The target is a DUF4252 domain-containing protein from Prevotella.

Target sequence: MRTLFISLALLAVSMVAKAQNVESIFEQFRNHENVELVDVPKELLAFGLKASGNKDAQKWVDKIDHLRVLSLEEATKATKKEFQKAVEAFNWKGYDEMIKVNSEGSKVRIMTQGTNEIIKRLVIYTVEDDECAFVVIDGNIAPKDIDGIIESATSK

Starting nanobody, numbered sequentially along the chain: QLQLVESGGGLVQAGGSMRLSCAASQNVDISKMGWHRQAPGKQRELVAKIGFLNTEYADSVKGRFTISRDNTKNTVYLQMNSLKVEDTAVYYCAALRLRSGELYWGQGTQVTVSS

Computed backbone of the complex, before any changes:
């Protein structure tokens, strides 16, 4: 009985510890049923944004190196609950949480990594039945561009 | 439906100060909030807006008005100092909902600056 609890506790700690970077979130969920992964490197991103005609995006697209989107909107409730636990256990050391629109009941979390002058990584995620996604944007983003990037990345 | 609840406004003498506030009625994610104003016979114009990191002001209010957001609420404030008669207008709160991009307006509050 005690040995099983220690073993289960060690397994739980191992699972939490494996969620040390954003790559582990993508790898954990990419093969779940009805989970979609969009992975767009810089070359395809610039082409896709030019084709979309989004003029606001054209002013900062060169600042983005990689866009990754994990969409769980159509995933099972069990998968969404698993995702919620994974992001809650994620080690955000080295990230700053951006101003939450509604911090007490906010559904969208926005985390940044970088300096006051250049943001290297932007992570946006939400855990709702109909709004469940994990977005990672890598680049050399000036703070003045961040609002527009967030709005574009979350737009339906 | 998201509703914006405005408070503040009223009559103030030139040179005075006034604070407007606006709260969103629902727990929804909002990317930007701000204030527009419409004086009689004029088009509605931006006064100030605040996003995640960035603020923007109309040239006519820079240095006199300050927009701020309460990080624990969907609430914004407009501190208006050194008020001028030409600041007289109906002031409207606006909010831009994240994801959908829907724009919501408050009912407006009258600000009257007398000399």
């Amino acid at each position: 009985m005690r040995t099983l609890f220690i073993s289960l506790a060690l397994l739980a700690v191992s699972m939490v510890a494996k969620a040390q970077n954003v790559e582990s979130i993508f790898e954990q969920f990419r093969n779940h049923e009805n989970v979609e992964l969009v992975d767009v490197p810089k070359e395809l991103l610039a082409f896709g944004l030019k084709a979309s005609g989004n003029k606001d995006a054209q002013k900062w697209v060169d600042k983005i190196d990689h866009l990754r989107v994990l969409s769980l909107e159509e995933a099972t409730k069990a998968t969404k609950k698993e995702f919620q636990k994974a992001v809650e256990a994620f080690n955000w050391k080295g990230y700053d949480e951006m101003i939450k629109v509604n911090s007490e009941g906010s559904k969208v979390r926005i985390m940044t990594q970088g300096t006051n002058e250049i943001i290297k990584r932007l992570v946006i995620y939400t855990v709702e039945d109909d709004e469940c996604a994990f977005v990672v944007i890598d680049g050399n983003i000036a703070p003045k561009d961040i609002d527009g990037i967030i709005e574009s990345a979350t737009s339906k | 439906q998201l509703q914006l609840v405005e408070s503040g406004g009223g009559l103030v003498q030139a040179g005075g100060s006034m604070r407007l506030s606006c709260a969103a009625s629902q727990n929804v994610d909002i990317s930007k909030m701000g204030w527009h104003r419409q004086a009689p016979g004029k088009q509605r114009e931006l006064v100030a807006k605040i996003g995640f990191l960035n603020t923007e002001y109309a040239d006519s209010v820079k240095g006199r008005f300050t927009i701020s957001r309460d990080n624990t609420k969907n609430t914004v404030y407009l501190q208006m100092n050194s008020l001028k008669v030409e600041d007289t207008a109906v002031y409207y709160c606006a909010a831009l909902r994240l994801r959908s991009g829907e724009l919501y307006w408050g009912q407006g509050t009258q600000v009257t600056v007398s000399s």

All structures and outcomes described here come from computation, not from measurement.

What does I to F at position 30, in the binder's CDR1, do to the starting design? Predicted affinity is much lower. The original isoleucine only grazes the target's V101, and with phenylalanine the binder cannot be placed reliably. So light a contact explains little, though there may be no room for an aromatic ring here.

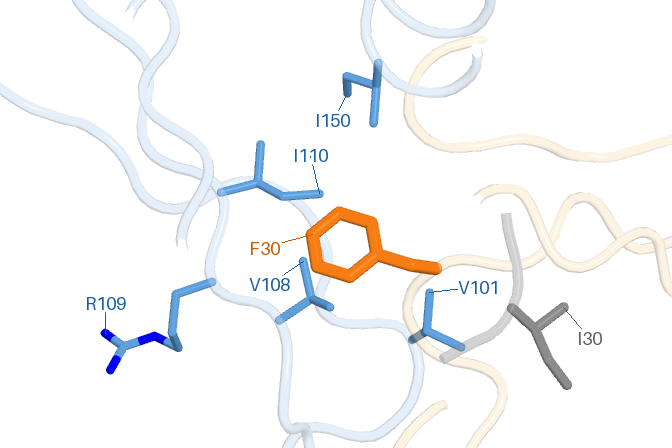
I to F at position 30, with the old side chain in gray, the new one in orange, and target residues including V101, V108 and I110 in blue. The close-ups each come from a single predicted structure, whose polar contacts are dashed; the text follows the consensus of the predictions, so the two can differ.

How does the starting design respond to G to Y at position 51, in CDR2? This candidate has far lower predicted affinity. The glycine sits just within reach of the target's D147, and the tyrosine version yields no dependable model of the complex. A large side chain may crowd that spot, or the loop may need glycine's flexible backbone.

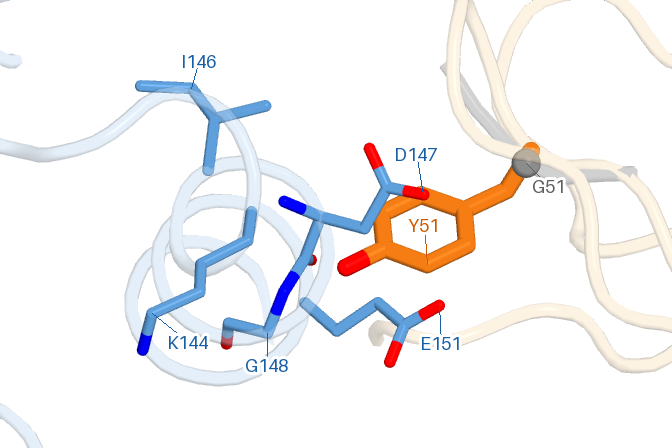
G to Y at position 51, shown with target residues K144, D147 and E151.

What happens when D to N at position 29, in CDR1, is paired with L to N at position 53, in CDR2? Predicted affinity falls sharply. In the starting binder, D29 lies against the target's K107 and V108 and hydrogen bonds to the V108 backbone, while the leucine rests on the target's M98, P143 and I146. The candidate's position is uncertain. A polar amide may suit the leucine's hydrophobic patch poorly, but this pair cannot show which substitution is responsible.

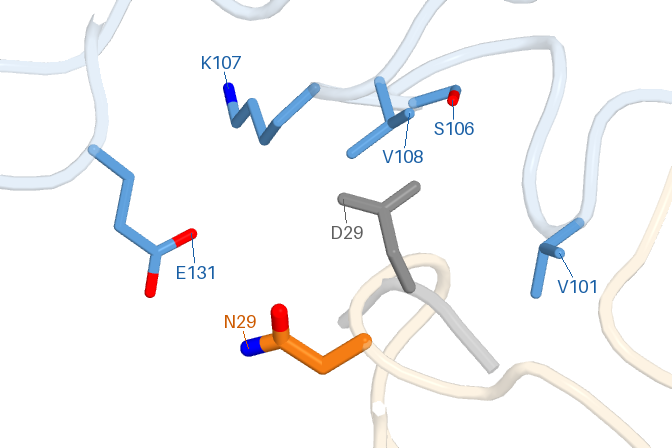
D to N at position 29, with target residues S106, K107 and V108.

How does D to S at position 29 fare alone? It gives lower predicted affinity than the starting design. No trustworthy arrangement emerges, so the serine's contacts are unknown. Its shorter side chain may be unable to reproduce aspartate's hydrogen bond to the backbone of the target's V108.

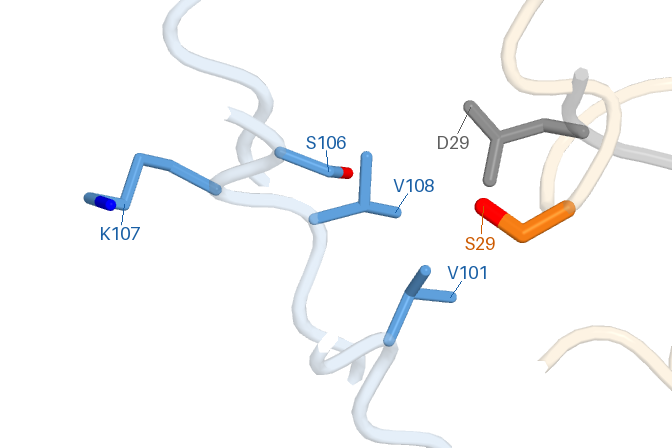
D to S at position 29, beside target residues V101, S106, K107 and V108.

What comes of changing CDR2 with F to V at position 52 and L to Y at position 53? Predicted affinity is lower. The binder's F52 originally lies against the target's M98, I110, D147 and I150, with the neighboring leucine covering more of this largely hydrophobic surface. The candidate cannot be modelled there with confidence. Shrinking one side chain while enlarging the next could spoil the fit, although their effects cannot be separated.

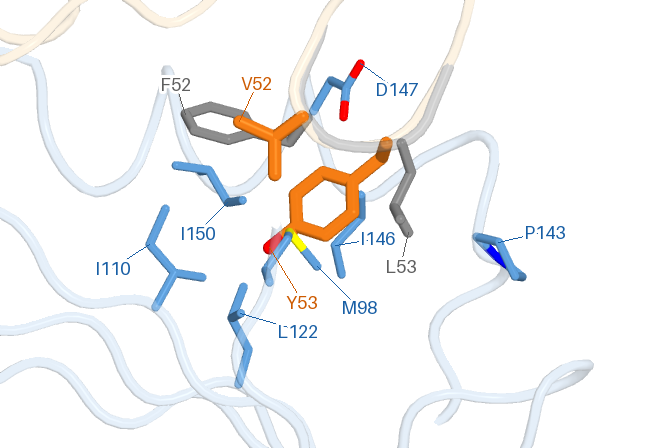
F to V at position 52 and L to Y at position 53, with target residues M98, I110, I146 and I150.

Does N to Y at position 27, in CDR1, make a difference? It lowers predicted affinity greatly. The asparagine only brushes the target's N102 and K107, and the candidate has no well-defined placement. These slight contacts do not account for so large a loss.

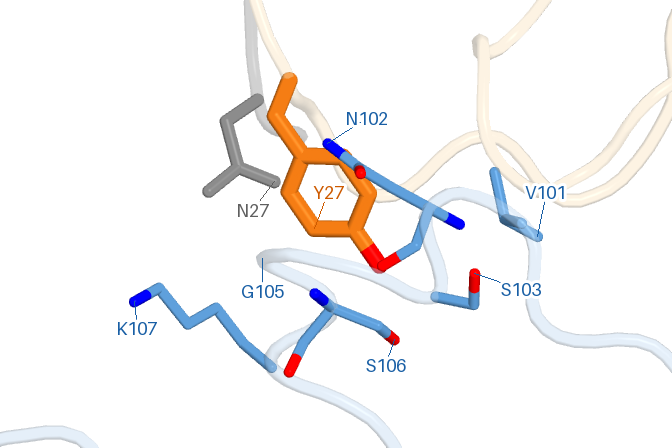
N to Y at position 27, near target residues N102, S103 and K107.

What if CDR1 takes both S to Y at position 31 and K to Y at position 32? The pair has lower predicted affinity. Both original residues meet E151 on a target helix, the serine by close contact and the lysine through a salt bridge. Where the tyrosines would sit is unclear. Losing the charge pair or crowding the helix with adjacent rings could each contribute.

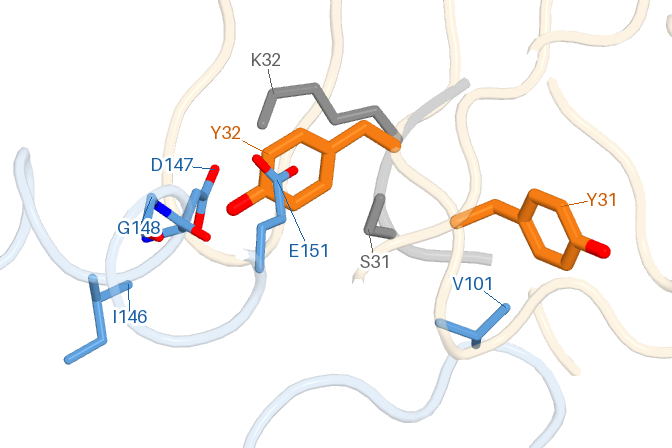
S to Y at position 31 and K to Y at position 32, with target residues D147, G148 and E151.

What is the effect of D to W at position 29? Predicted affinity is far lower, and the starting sequence remains the best design so far. The candidate gives no reliable complex. Tryptophan is probably too bulky for the place where aspartate meets the target strand at K107 and V108, and it cannot accept a hydrogen bond as aspartate does.

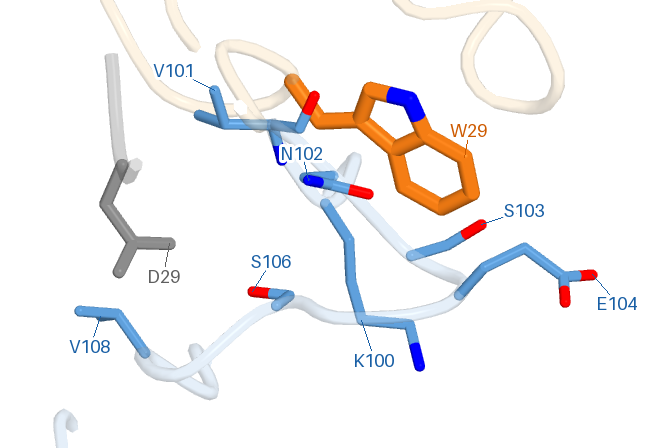
D to W at position 29, with target residues V101, S103, S106 and V108.

How do K to W at position 32, in CDR1, and R to W at position 99, in CDR3, work together? Predicted affinity is much higher, and this candidate becomes the best design so far. The arginine forms a salt bridge with the target's E131 but lies near the like charge of its K156. The replacing tryptophan spreads across the target's I124, T126, E131, A133, V135 and T154. At position 32, the salt bridge to the target's E151 gives way to a faint contact. The binder's L96 now meets that glutamate, while CDR2 loses some packing. Covering hydrophobic strand residues with a broad ring plausibly helps, but this candidate does not isolate either substitution.

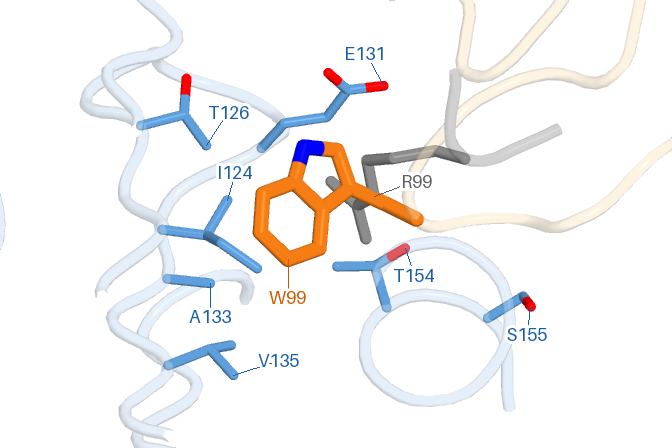
R to W at position 99, with target residues I124, T126, A133 and V135.

Starting from that design, what follows from N to G at position 54, in CDR2, and W to L at position 99? Predicted affinity drops steeply, so neither is kept. The asparagine hydrogen bonds to the target backbone at P143 and K144, which glycine has no side chain to do. Leucine is hydrophobic but would probably cover less of the target's strands than tryptophan. With no dependable structure for the candidate, either loss could matter.

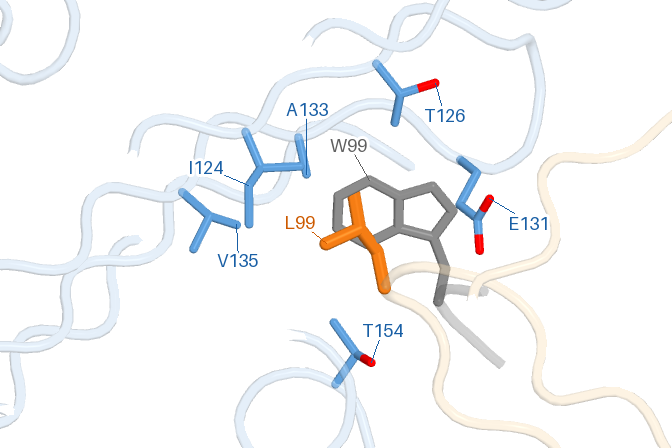
W to L at position 99, with target residues I124, A133, V135 and T154.

What does S to H at position 31 do? It raises predicted affinity and is carried forward in the best design so far. Serine hardly reaches the target's E151, whereas histidine hydrogen bonds to the target's D147 and fits against D147, I150 and E151. The binder's W32 also settles against this helix, and its L53 regains contact with the target's I146. A compact polar ring seems well suited to a surface that mixes acidic and hydrophobic side chains.

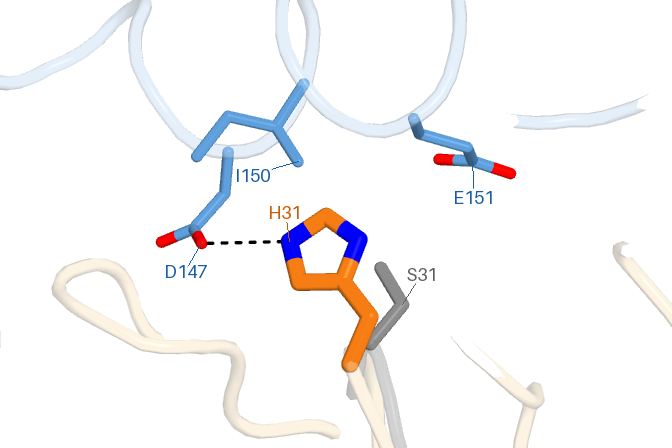
S to H at position 31, with target residues D147, I150 and E151.

With that histidine in place, what about W to K at position 32? Restoring the original residue makes predicted affinity much lower. Tryptophan leans on the target's D147 and E151 and hydrogen bonds to E151. Lysine recovers the salt bridge to that glutamate, but the binder shifts, and its D29 loses contacts with the target's S106 and V108. This single substitution shows that the tryptophan matters in its own right, perhaps by steadying the binder's orientation, and it stays.

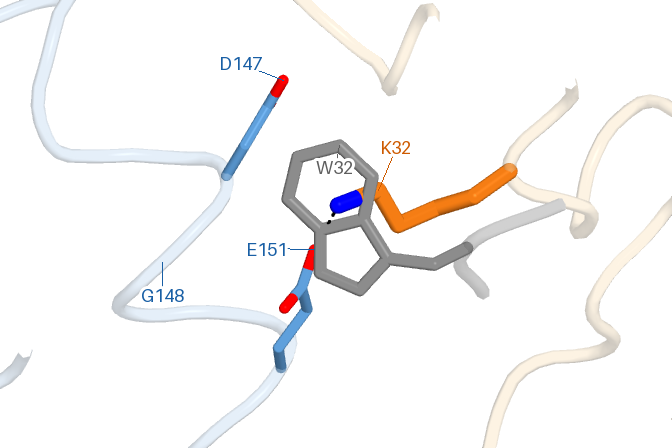
W to K at position 32, with target residues D147, G148 and E151.

How does D to N at position 29 fare by itself in the best design so far? Predicted affinity is higher, and the substitution is kept. In this design the aspartate hydrogen bonds to the target's S106 and T126 but sits near its negatively charged E128 and E131. Asparagine keeps the S106 bond and the contact with the target's V108, and it hydrogen bonds to the target backbone at K107 and V127. Its own backbone bonds to the target's E128.

The likely benefit is relief from charge repulsion with almost no change in size. This also casts suspicion on L to N at position 53 in the earlier pair, although the surrounding design differs.

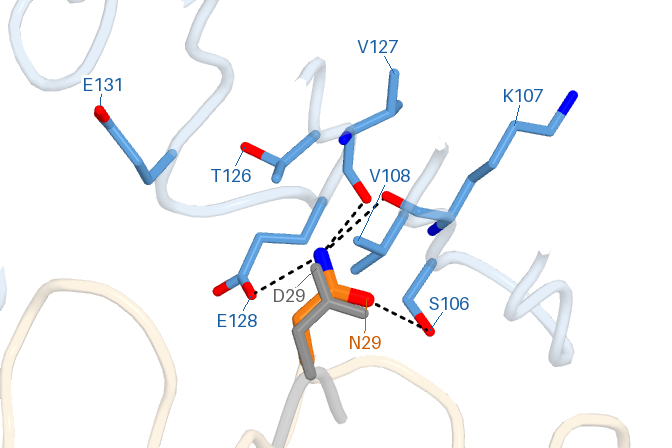
D to N at position 29, with target residues S106, K107, V127, E128 and E131.

What happens with N to Q at position 29, which lengthens the side chain by one carbon? The result is far lower predicted affinity, so asparagine stays. Glutamine hydrogen bonds to the target's S103 and touches S106, giving up the bonds to S106, K107, V127 and E128. Because the amide group is the same, the loss suggests that reach and geometry are critical here.

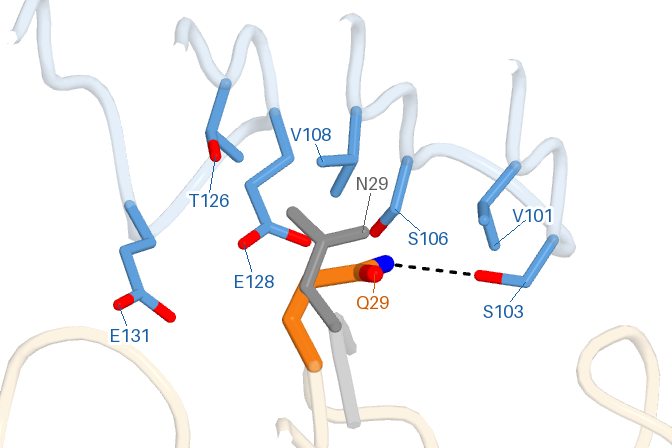
N to Q at position 29, with target residues S103, S106, V108 and E128.

Where does S to Y at position 100, in CDR3, leave the design? Predicted affinity is lower, and the serine is retained. It only skims the target's T154 and S155, while tyrosine reaches the target's E73, packing and hydrogen bonding there, and bonds to the backbone of its D130. Elsewhere, however, the binder's V28 and N54 lose hydrogen bonds to the target's S106, K144 and D147. The new contacts may come at the expense of more useful ones.

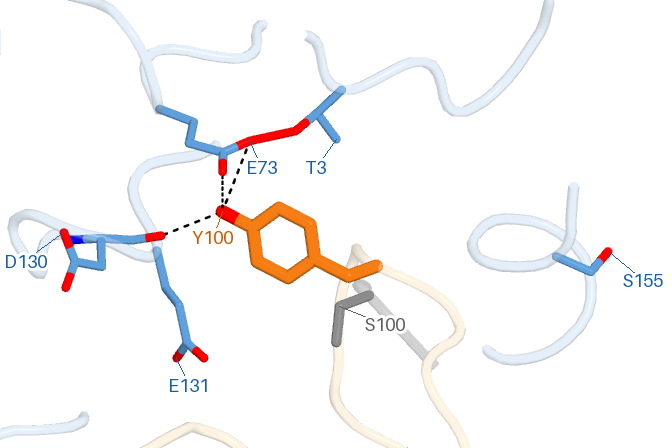
S to Y at position 100, with target residues E73, D130 and S155.

What results from V to G at position 28, in CDR1, together with L to T at position 98, in CDR3? This candidate has lower predicted affinity and is set aside. Glycine preserves the backbone hydrogen bond to the target's S106. Threonine loses leucine's packing against the target's T126 and makes only glancing contacts, and the binder's N29 loses its bond to the backbone of the target's K107. A more flexible CDR1 or poorer CDR3 packing could be the cause.

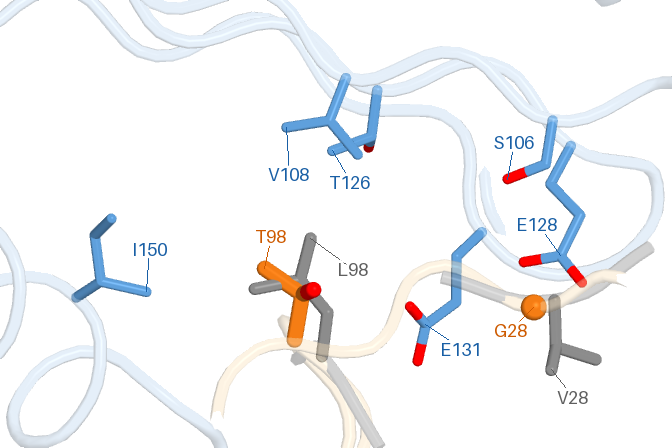
V to G at position 28 and L to T at position 98, with target residues S106, T126, E131 and I150.

How does W to R at position 32 compare with the best design so far? Predicted affinity is much lower, so tryptophan remains. Arginine keeps contact with the target's D147, bonds to its backbone and forms a salt bridge with the target's E151. Yet the binder moves, and its V28 and N29 lose contacts along the target's S106 to V108. As with lysine, an attractive local charge pair appears unable to make up for disturbing the rest of CDR1.

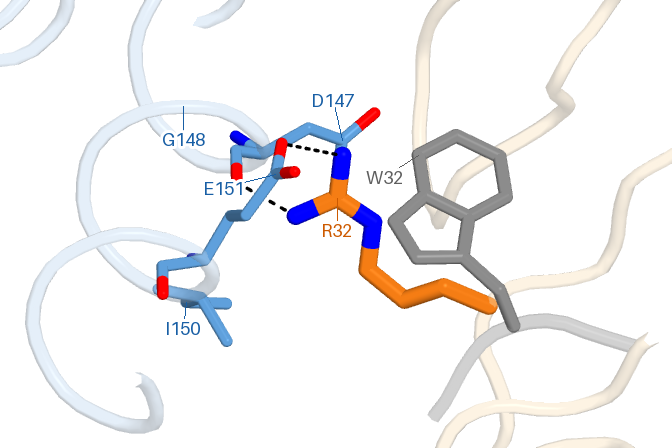
W to R at position 32, with target residues D147, I150 and E151.

What does L to K at position 53 change? Predicted affinity is about the same, and leucine is retained. Lysine loses contact with the target's I99 but still lies against its M98 and I146 and keeps the backbone hydrogen bond to its D147. The hydrocarbon stretch of lysine can apparently stand in for much of the leucine.

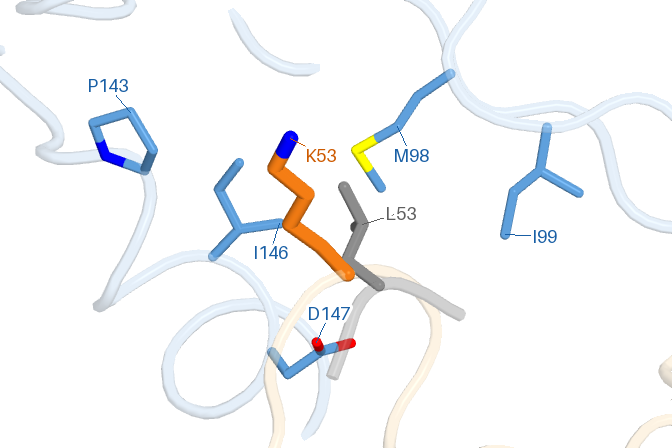
L to K at position 53, with target residues M98, I99, I146 and D147.

The best design overall carries D to N at position 29, S to H at position 31, K to W at position 32 and R to W at position 99. Its predicted affinity is much higher than that of the starting design, and its interface is modelled with confidence.

Its sequence is: QLQLVESGGGLVQAGGSMRLSCAASQNVNIHWMGWHRQAPGKQRELVAKIGFLNTEYADSVKGRFTISRDNTKNTVYLQMNSLKVEDTAVYYCAALRLWSGELYWGQGTQVTVSS

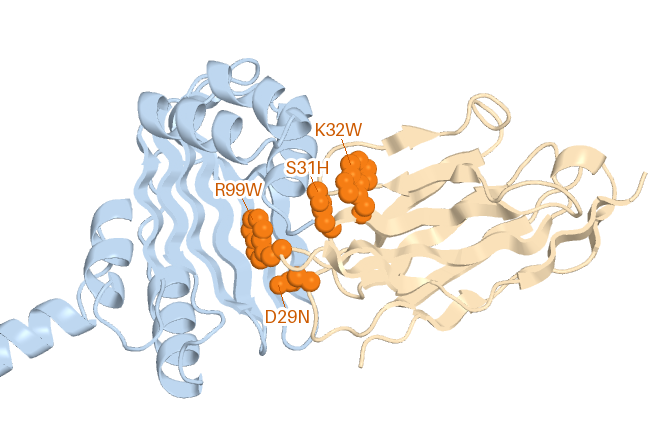
The whole final complex, with the target in pale blue, the binder in pale orange and the side chains that differ from the start as orange spheres.

Against this target, the predictions favor a closely fitted CDR1. Binder position 29 does best with asparagine, a short, neutral amide that bonds to the target's strands without bringing negative charge near its E128 and E131. Histidine at position 31 and tryptophan at position 32 combine ring packing with hydrogen bonds to D147 and E151 on the target helix.

In the other loops, the favored design covers hydrophobic surface. The binder's F52 meets the target's I99, V101, V108, I110 and I150, position 53 takes leucine or lysine, and asparagine at position 54 bonds to the helix. In CDR3, the binder's R97 pairs with the target's E128 and D130, while its L98 and W99 cover the target's T126 and the patch around I124, A133 and V135. The preferences at positions 52, 54, 98 and 99 rest on modelled contacts and paired substitutions, so they are less certain, and position 97 is untested.

The predictions argue against bulky aromatic residues at binder positions 27, 29, 30, 51 and 100, a shorter or longer side chain at position 29, and lysine or arginine in place of the tryptophan at position 32. They favor keeping the whole interface in register over adding a salt bridge or hydrogen bond that unsettles contacts elsewhere.